User: The target is bacterial 50S ribosomal protein L30: MPGIKVKLVSSRAARSKDQLATLKGLGLYKFGQERILPDNPSTLGMCEKLKHMVSWERVSEAPPASMTKARRSKKQEAQA

The starting antibody Fv, numbered sequentially along each chain: VH: QVQLKESGPGLVAPSQSLSITCTVSGFSLTDYTVNWVRQPPGKGLEWLGMIQPNGNTYYNSALKSRLSISKDNSKSQVFLKMNSLHTDDTARYYCARGRDFTPKYWGQGTTLTVSS VL: DIQMTQSPASLSASVGETVTITCRASGNIRNSLAWYQQKQGKSPQLLVYYASKLADGVPSRFSGSGSGTQYSLKINSLQPEDFGSYYCQHNLHNLYTFGGGTKLEIK

In silico complex, binder last:
Amino acid sequence: MPGIKVKLVSSRAARSKDQLATLKGLGLYKFGQERILPDNPSTLGMCEKLKHMVSWERVSEAPPASMTKARRSKKQEAQA
Amino acid sequence: QVQLKESGPGLVAPSQSLSITCTVSGFSLTDYTVNWVRQPPGKGLEWLGMIQPNGNTYYNSALKSRLSISKDNSKSQVFLKMNSLHTDDTARYYCARGRDFTPKYWGQGTTLTVSS
Amino acid sequence: DIQMTQSPASLSASVGETVTITCRASGNIRNSLAWYQQKQGKSPQLLVYYASKLADGVPSRFSGSGSGTQYSLKINSLQPEDFGSYYCQHNLHNLYTFGGGTKLEIK
């Protein structure tokens, strides 16, 4: 499945609670950080919401499976 | 097959405007950024600007007041317009499709000569 | 804006030698750096992105390295087709900048 590569291209914009939550949803914490995310409406919606802080492009690489596995491992640890 | 081809007027007088068209194939302008880069004869590469899939544009700060980038997604065309030309604007002008936030797939370029 | 200082401006080397080209950024660009090769009369070709990742089809004798403000392109065992001009370019934010270039000539 092709991905969307996202990049945090500014940290000077307003630091509203909503913008920070959306950046967390994208997994972008540091200026210049890049990630490959699933190509779906949720990812594109977050990118559009943050269009002055986030740049994006479609890529042929699939999102890394290790991020999905890390999320599952945290859930399993909490239940244990 | 990703292809980009620049076309422009070739020769323009000083103080007039440049309009160069980049015609693309093998990809959609709604998916990829297109960059403009120029190279004066015997000199290095200079990034001019880009247009992102959503239509946002960014420009080289030194040239921003004279540049305009637009596109027609349905015609697969990107447009570079530059006003108030000077002989220093003589260069080969390239368009390039972005990948990994860099210009990656380049056209062959088109030469603009600004001469009185 | 972030300025890119590339050195050397020109370099002569023989086939089989190993060369290194450097690029200094005026601020931390967090590995957001690409390297391009341009042969005379041709369009630039991407060699390296994100400081150290080789673009598809680029021979493994090319390698990028560095962090922060200092970055290098290394070409091991030069081949005849490697002679030409080389450029670095940062892409930390949406205002890109190329270095001044390095002309690599056959000795």

Advisor: All structures and binding effects here are computed, not measured.

User: Heavy Lys104 has no steady contact, and light Arg30 grazes target Phe31. True or false: heavy Lys104Arg + light Arg30Asn weakens predicted binding.

Advisor: True, by a large margin. No reliable pose emerges, and those sparse contacts don't explain the loss.

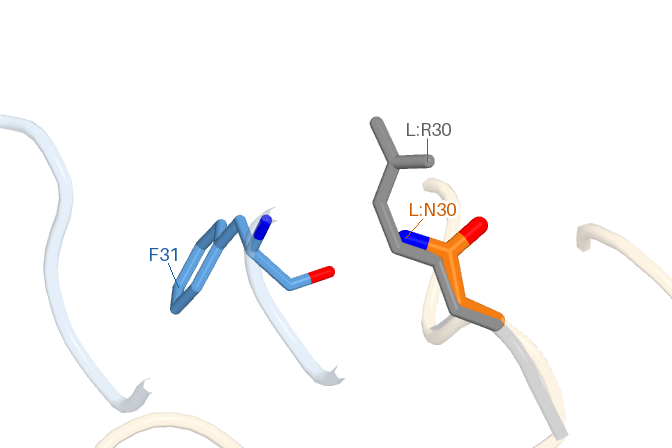
Light Arg30Asn is overlaid beside target Phe31, with the old side chain gray, the new orange and the target blue. Here and below, any dashes link polar atoms that lie close in one sampled model; the description keeps to bonds found in a majority of the models.

User: Heavy Asp31 salt-bridges target Arg58, heavy Phe101 lies across target strand residues 5–7, 34 and 55–57, and light Ser32 hydrogen-bonds target Lys7. Will heavy Asp31Trp + heavy Phe101Val + light Ser32Glu engage more strongly?

Advisor: No, less strongly, by prediction. The pose is uncertain, but removing a charge pair and a broadly packed ring may both hurt.

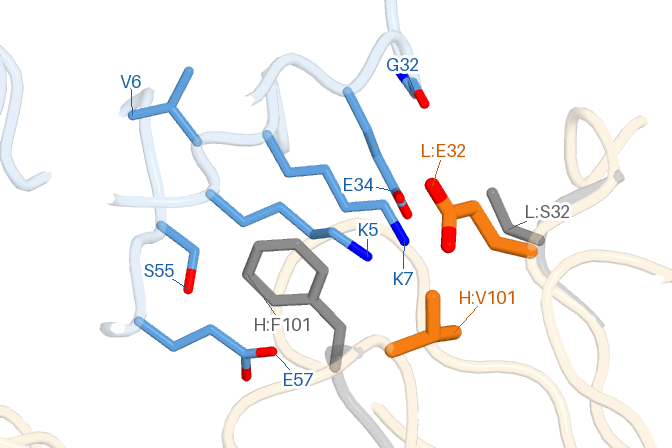
Heavy Phe101Val + light Ser32Glu are overlaid near target Lys5, Lys7 and Glu34.

User: Heavy Gly98 brushes target Glu57, and light His93 rests against target Phe31. Can I order heavy Gly98His + light His93Tyr without losing binding?

Advisor: No, predicted binding drops sharply. Without a dependable structure, the cause is unclear.

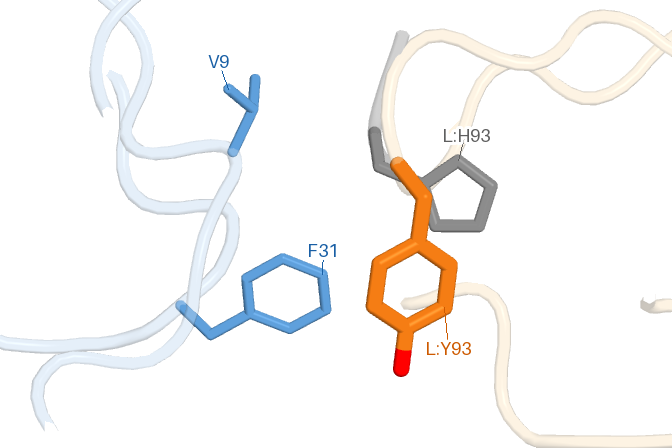
Light His93Tyr appears with target Val9 and Phe31.

User: Heavy Tyr58 skims target Lys51, while heavy Phe101 covers the strands. Sort heavy Tyr58His + Phe101Leu: stronger, weaker or unchanged.

Advisor: A weaker predicted binder. Its placement is unresolved, though leucine may cover the strands less fully.

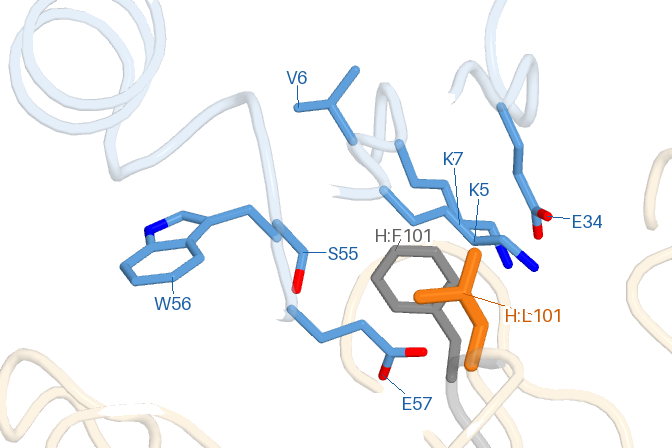
Heavy Phe101Leu is overlaid near target Lys5, Lys7 and Trp56.

User: Heavy Gly98 borders target Glu57, light Asn91's backbone hydrogen-bonds target Lys7, and light Asn94 contacts target Val9. True or false: heavy Gly98Lys + light Asn91Thr + light Asn94Thr binds less tightly.

Advisor: True, it is expected to bind less tightly. Branched threonines might distort the light loop, but no trustworthy pose confirms this.

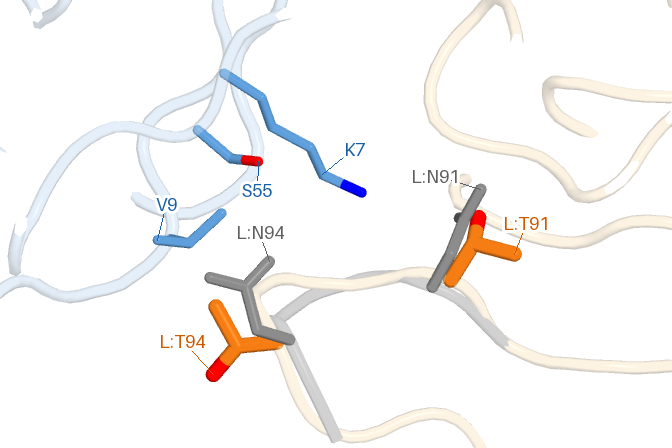
Light Asn91Thr + Asn94Thr are overlaid near target Lys7, Val9 and Ser55.

User: Heavy Phe101 spans the strands, and light Leu92 and His93 meet target Phe31. Will heavy Phe101Met + light Leu92Glu + light His93Lys engage more strongly?

Advisor: No, far less strongly in the prediction. The geometry is uncertain, but methionine lacks the flat ring, and charges probably suit target Phe31 poorly.

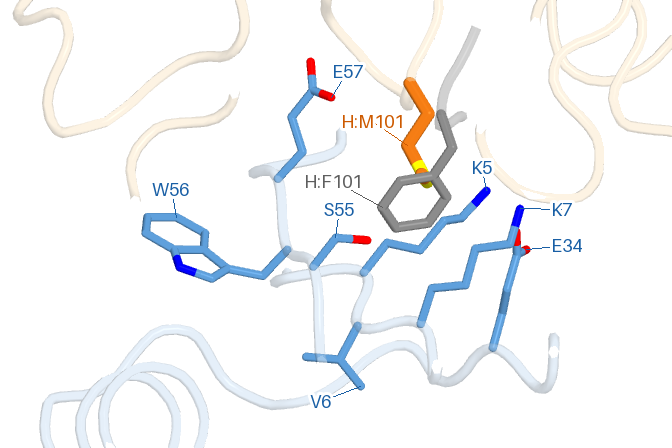
Heavy Phe101Met appears with target Lys5, Lys7 and Trp56.

User: Heavy Tyr32 grazes target Arg58, heavy Asn54 skims target Glu48, Lys51 and Trp56, and light His93 contacts target Phe31. Can I order heavy Tyr32Lys + heavy Asn54Phe + light His93Tyr without losing binding?

Advisor: Yes, predicted binding improves, and this becomes the parent sequence. Heavy Lys32 hydrogen-bonds target Arg58's backbone, as does heavy Asp31's backbone. Heavy Phe54 nestles against target Cys47, Glu48 and Trp56, and light Tyr93 still meets target Phe31. Added nonpolar burial and backbone bonding plausibly outweigh heavy Phe101 losing target Glu57 and light Ser32 losing its hydrogen bond.

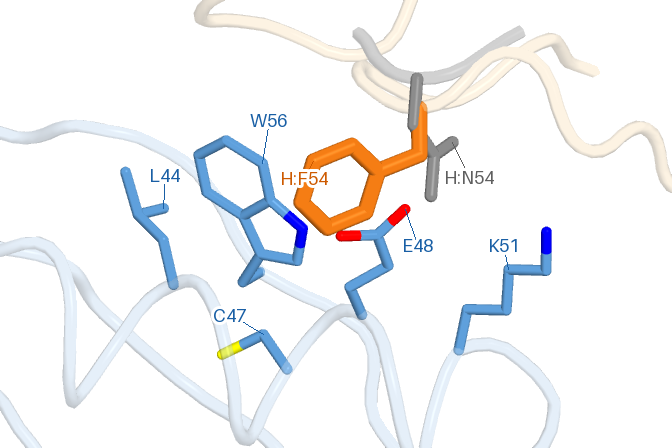
Heavy Asn54Phe appears with target Cys47, Glu48 and Trp56.

User: Heavy Thr30 brushes target Trp56 and Arg58, and light Leu92 leans on target Phe31. Sort heavy Thr30Ser + light Leu92Val: stronger, weaker or unchanged.

Advisor: A stronger predicted binder, and the new parent sequence. Both smaller residues keep their contacts, while heavy Phe54 also reaches target Leu44. Trimming may let the antibody settle closer.

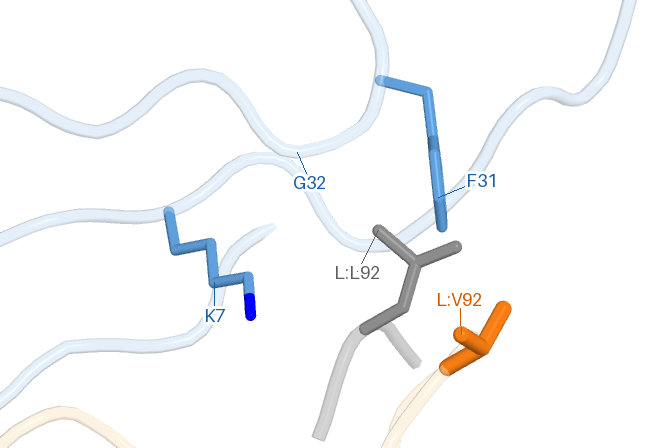
Light Leu92Val appears with target Lys7, Phe31 and Gly32.

User: Heavy Gln52 hydrogen-bonds target Ser55, heavy Pro53 contacts target Trp56, and heavy Asp100 salt-bridges target Lys5. True or false: heavy Gln52Ala + Pro53Phe + Asp100Glu binds less tightly.

Advisor: True, modelled binding weakens. In a different pose, heavy Phe53 covers the strands, heavy Ala52 only grazes target Glu57, and heavy Glu100 has no steady partner. The new packing apparently cannot repay the lost polar bonds.

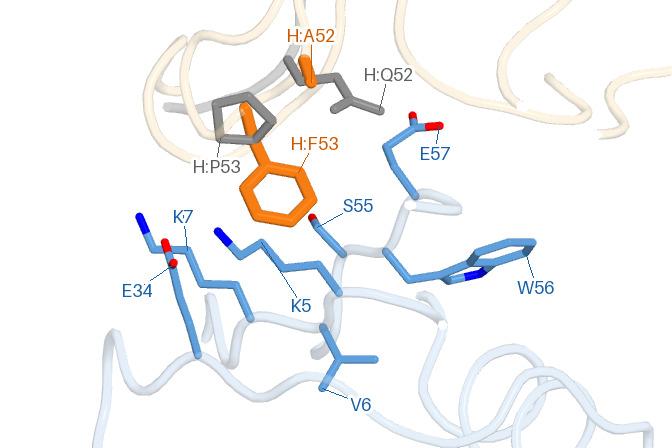
Heavy Gln52Ala + Pro53Phe appear near target Ser55 and Trp56, with the parent overlaid on the new pose.

User: Heavy Asp100 pairs with target Lys5, and light Arg30 now rests on target Phe31. Will heavy Asp100Gly + light Arg30Gly engage more strongly?

Advisor: No, less strongly, as computed. Heavy Gly100 keeps a backbone hydrogen bond to target Glu57, but the salt bridge disappears and light Gly30 merely skims target Phe31 and Gly32. Those losses, perhaps with floppier loops, seem to outweigh contacts gained elsewhere.

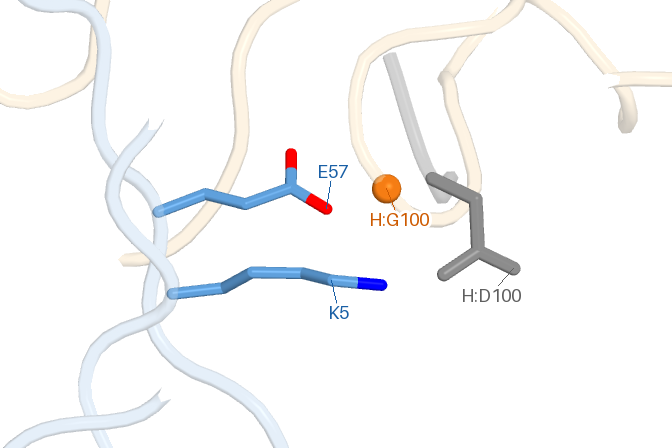
Heavy Asp100Gly appears with target Lys5 and Glu57.

User: Heavy Asp31 grips target Arg58 through charge and backbone, and light Arg30 contacts target Phe31. Can I order heavy Asp31Phe + light Arg30His without losing binding?

Advisor: No, expected binding falls steeply. The pose shifts, with heavy Phe31 against target Arg58, Val59 and Ser60, and light His30 still on target Phe31. Packing probably cannot replace the salt bridge and backbone bond.

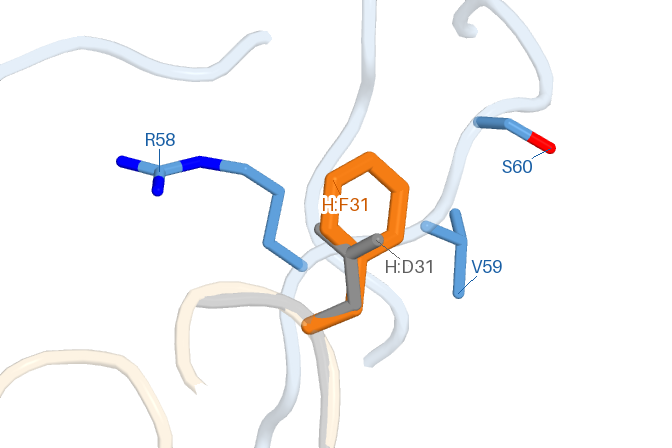
Heavy Asp31Phe appears near target Arg58, Val59 and Ser60, with the parent overlaid on the new pose.

User: Heavy Gly98 brushes target Glu57, and light Ser32 now only grazes target Lys7. Sort heavy Gly98His + light Ser32Gln: stronger, weaker or unchanged.

Advisor: Stronger by prediction, making it the parent sequence. Light Gln32 hydrogen-bonds target Lys7, probably through its longer reach. Heavy His98 hardly contacts target Glu57, but heavy Lys32 now salt-bridges that glutamate. Heavy Gly98His and light His93Tyr fare badly together in the starting sequence, so context appears to matter.

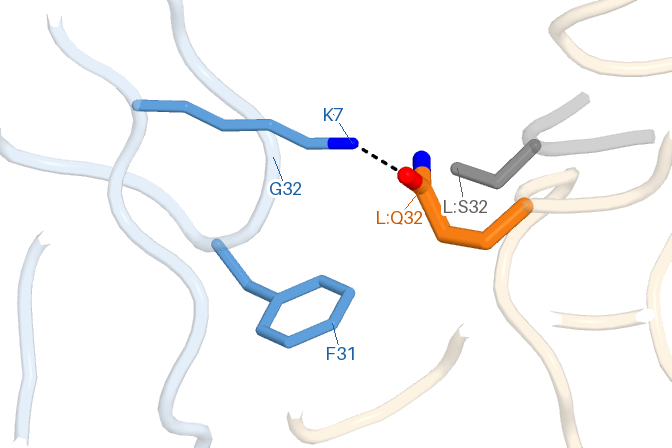
Light Ser32Gln appears with target Lys7, Phe31 and Gly32.

User: Heavy Ser30 skims target Trp56 and Arg58, and heavy Phe101 still covers the strands. True or false: heavy Ser30Gln + Phe101Asp binds less tightly.

Advisor: True, predicted binding is much weaker. No clear pose forms, plausibly because aspartate removes broad packing and is costly to bury.

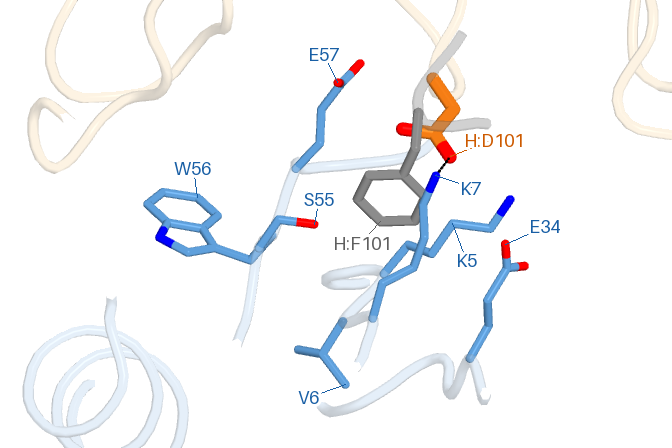
Heavy Phe101Asp appears with target Lys5, Lys7 and Glu34.

User: Heavy Phe101 spans the strands, while light Tyr93 contacts target Ser10 and Phe31 and hydrogen-bonds target Ser11. Will heavy Phe101Pro + light Tyr93Leu engage more strongly?

Advisor: No, far less strongly, as modelled. The arrangement is uncertain, but losing both rings and a hydroxyl likely undermines both patches.

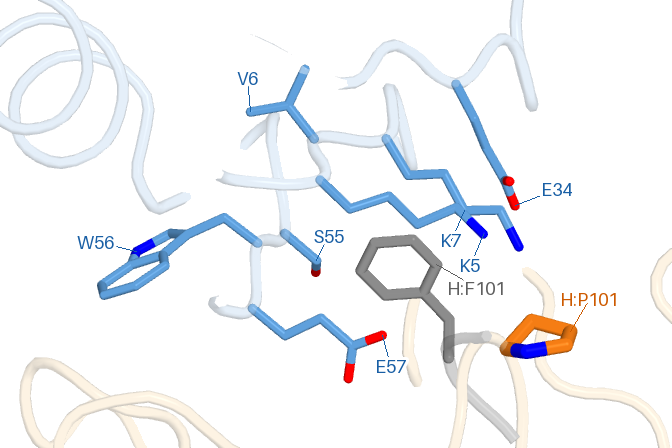
Heavy Phe101Pro is overlaid near target Lys5, Lys7 and Trp56.

User: Heavy Phe54 lies against target Leu44, Cys47, Glu48 and Trp56, and light Tyr93 against target Ser10, Ser11 and Phe31. Can I order heavy Phe54Asp + light Tyr93His without losing binding?

Advisor: No, computed binding drops greatly. Heavy Asp54 keeps target Trp56 but sits near target Glu48, suggesting repulsion. Light His93 hydrogen-bonds target Val9 and Ser10, yet the pose shifts, and heavy Asp31's salt bridge and heavy Gln52's hydrogen bond break.

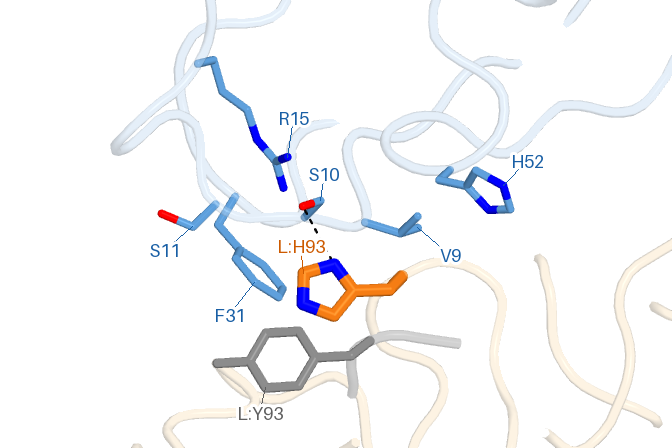
Light Tyr93His appears with target Val9, Ser10, Ser11 and Phe31.

User: Heavy Asp31 and Asp100 salt-bridge target Arg58 and Lys5, and heavy Phe54 meets the target helix. Sort heavy Asp31Ser + Phe54Tyr + Asp100Thr: stronger, weaker or unchanged.

Advisor: A much weaker predicted binder. Heavy Ser31 keeps the backbone bond, heavy Tyr54 hydrogen-bonds target Leu44's backbone, and heavy Thr100 makes little contact. Both salt bridges vanish, along with heavy Lys32's, which probably dominates.

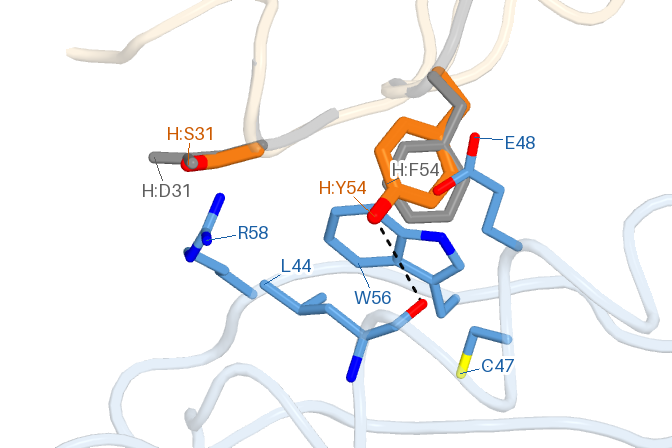
Heavy Asp31Ser + Phe54Tyr appear with target Leu44, Trp56 and Arg58.

User: Heavy Phe54 spans the target's helix and Trp56, and light Val92 now just brushes target Phe31. True or false: heavy Phe54Leu + light Val92Trp binds less tightly.

Advisor: True, expected binding weakens. Light Trp92 presses on target Phe31, but heavy Leu54 keeps only target Trp56. Losing the helix packing and heavy Lys32's salt bridge may outweigh new hydrogen bonds elsewhere.

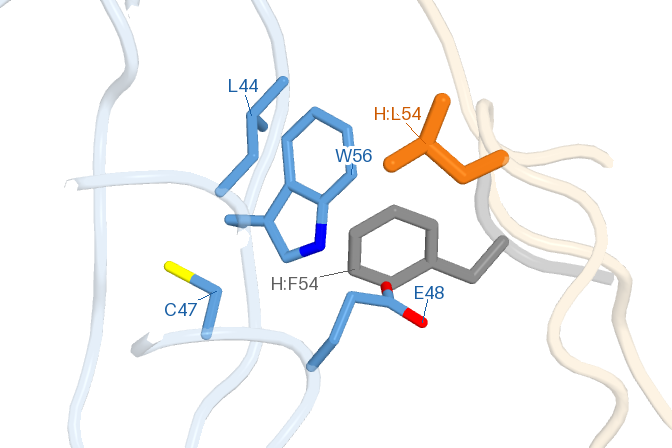
Heavy Phe54Leu appears with target Leu44, Cys47, Glu48 and Trp56.

User: Which design comes out best, and what does this target want?

Advisor: Heavy Thr30Ser + Tyr32Lys + Asn54Phe + Gly98His with light Ser32Gln + Leu92Val + His93Tyr has a confident pose and is predicted to bind far better than the start: VH: QVQLKESGPGLVAPSQSLSITCTVSGFSLSDKTVNWVRQPPGKGLEWLGMIQPFGNTYYNSALKSRLSISKDNSKSQVFLKMNSLHTDDTARYYCARHRDFTPKYWGQGTTLTVSS VL: DIQMTQSPASLSASVGETVTITCRASGNIRNQLAWYQQKQGKSPQLLVYYASKLADGVPSRFSGSGSGTQYSLKINSLQPEDFGSYYCQHNVYNLYTFGGGTKLEIK

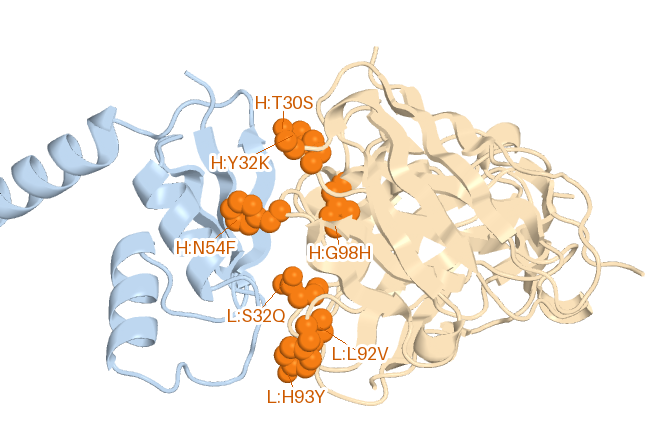
The final complex shows the target pale blue, the binder pale orange and mutated side chains as orange spheres.

The predictions favor phenylalanine at heavy 101 across the target's strands and at heavy 54 between its helix and Trp56, plus light Tyr93 against target Ser10, Ser11 and Phe31. Around these rings they favor complementary charges: heavy Asp31, Lys32 and Asp100 facing target Arg58, Glu57 and Lys5, respectively. Heavy Gln52 and light Gln32 add hydrogen bonds to target Ser55 and Lys7.

They disfavor replacing those rings with aliphatic or charged residues, placing an acid beside target Glu48, and trading salt bridges for bulk. Since every design combines mutations, each position's contribution remains an inference.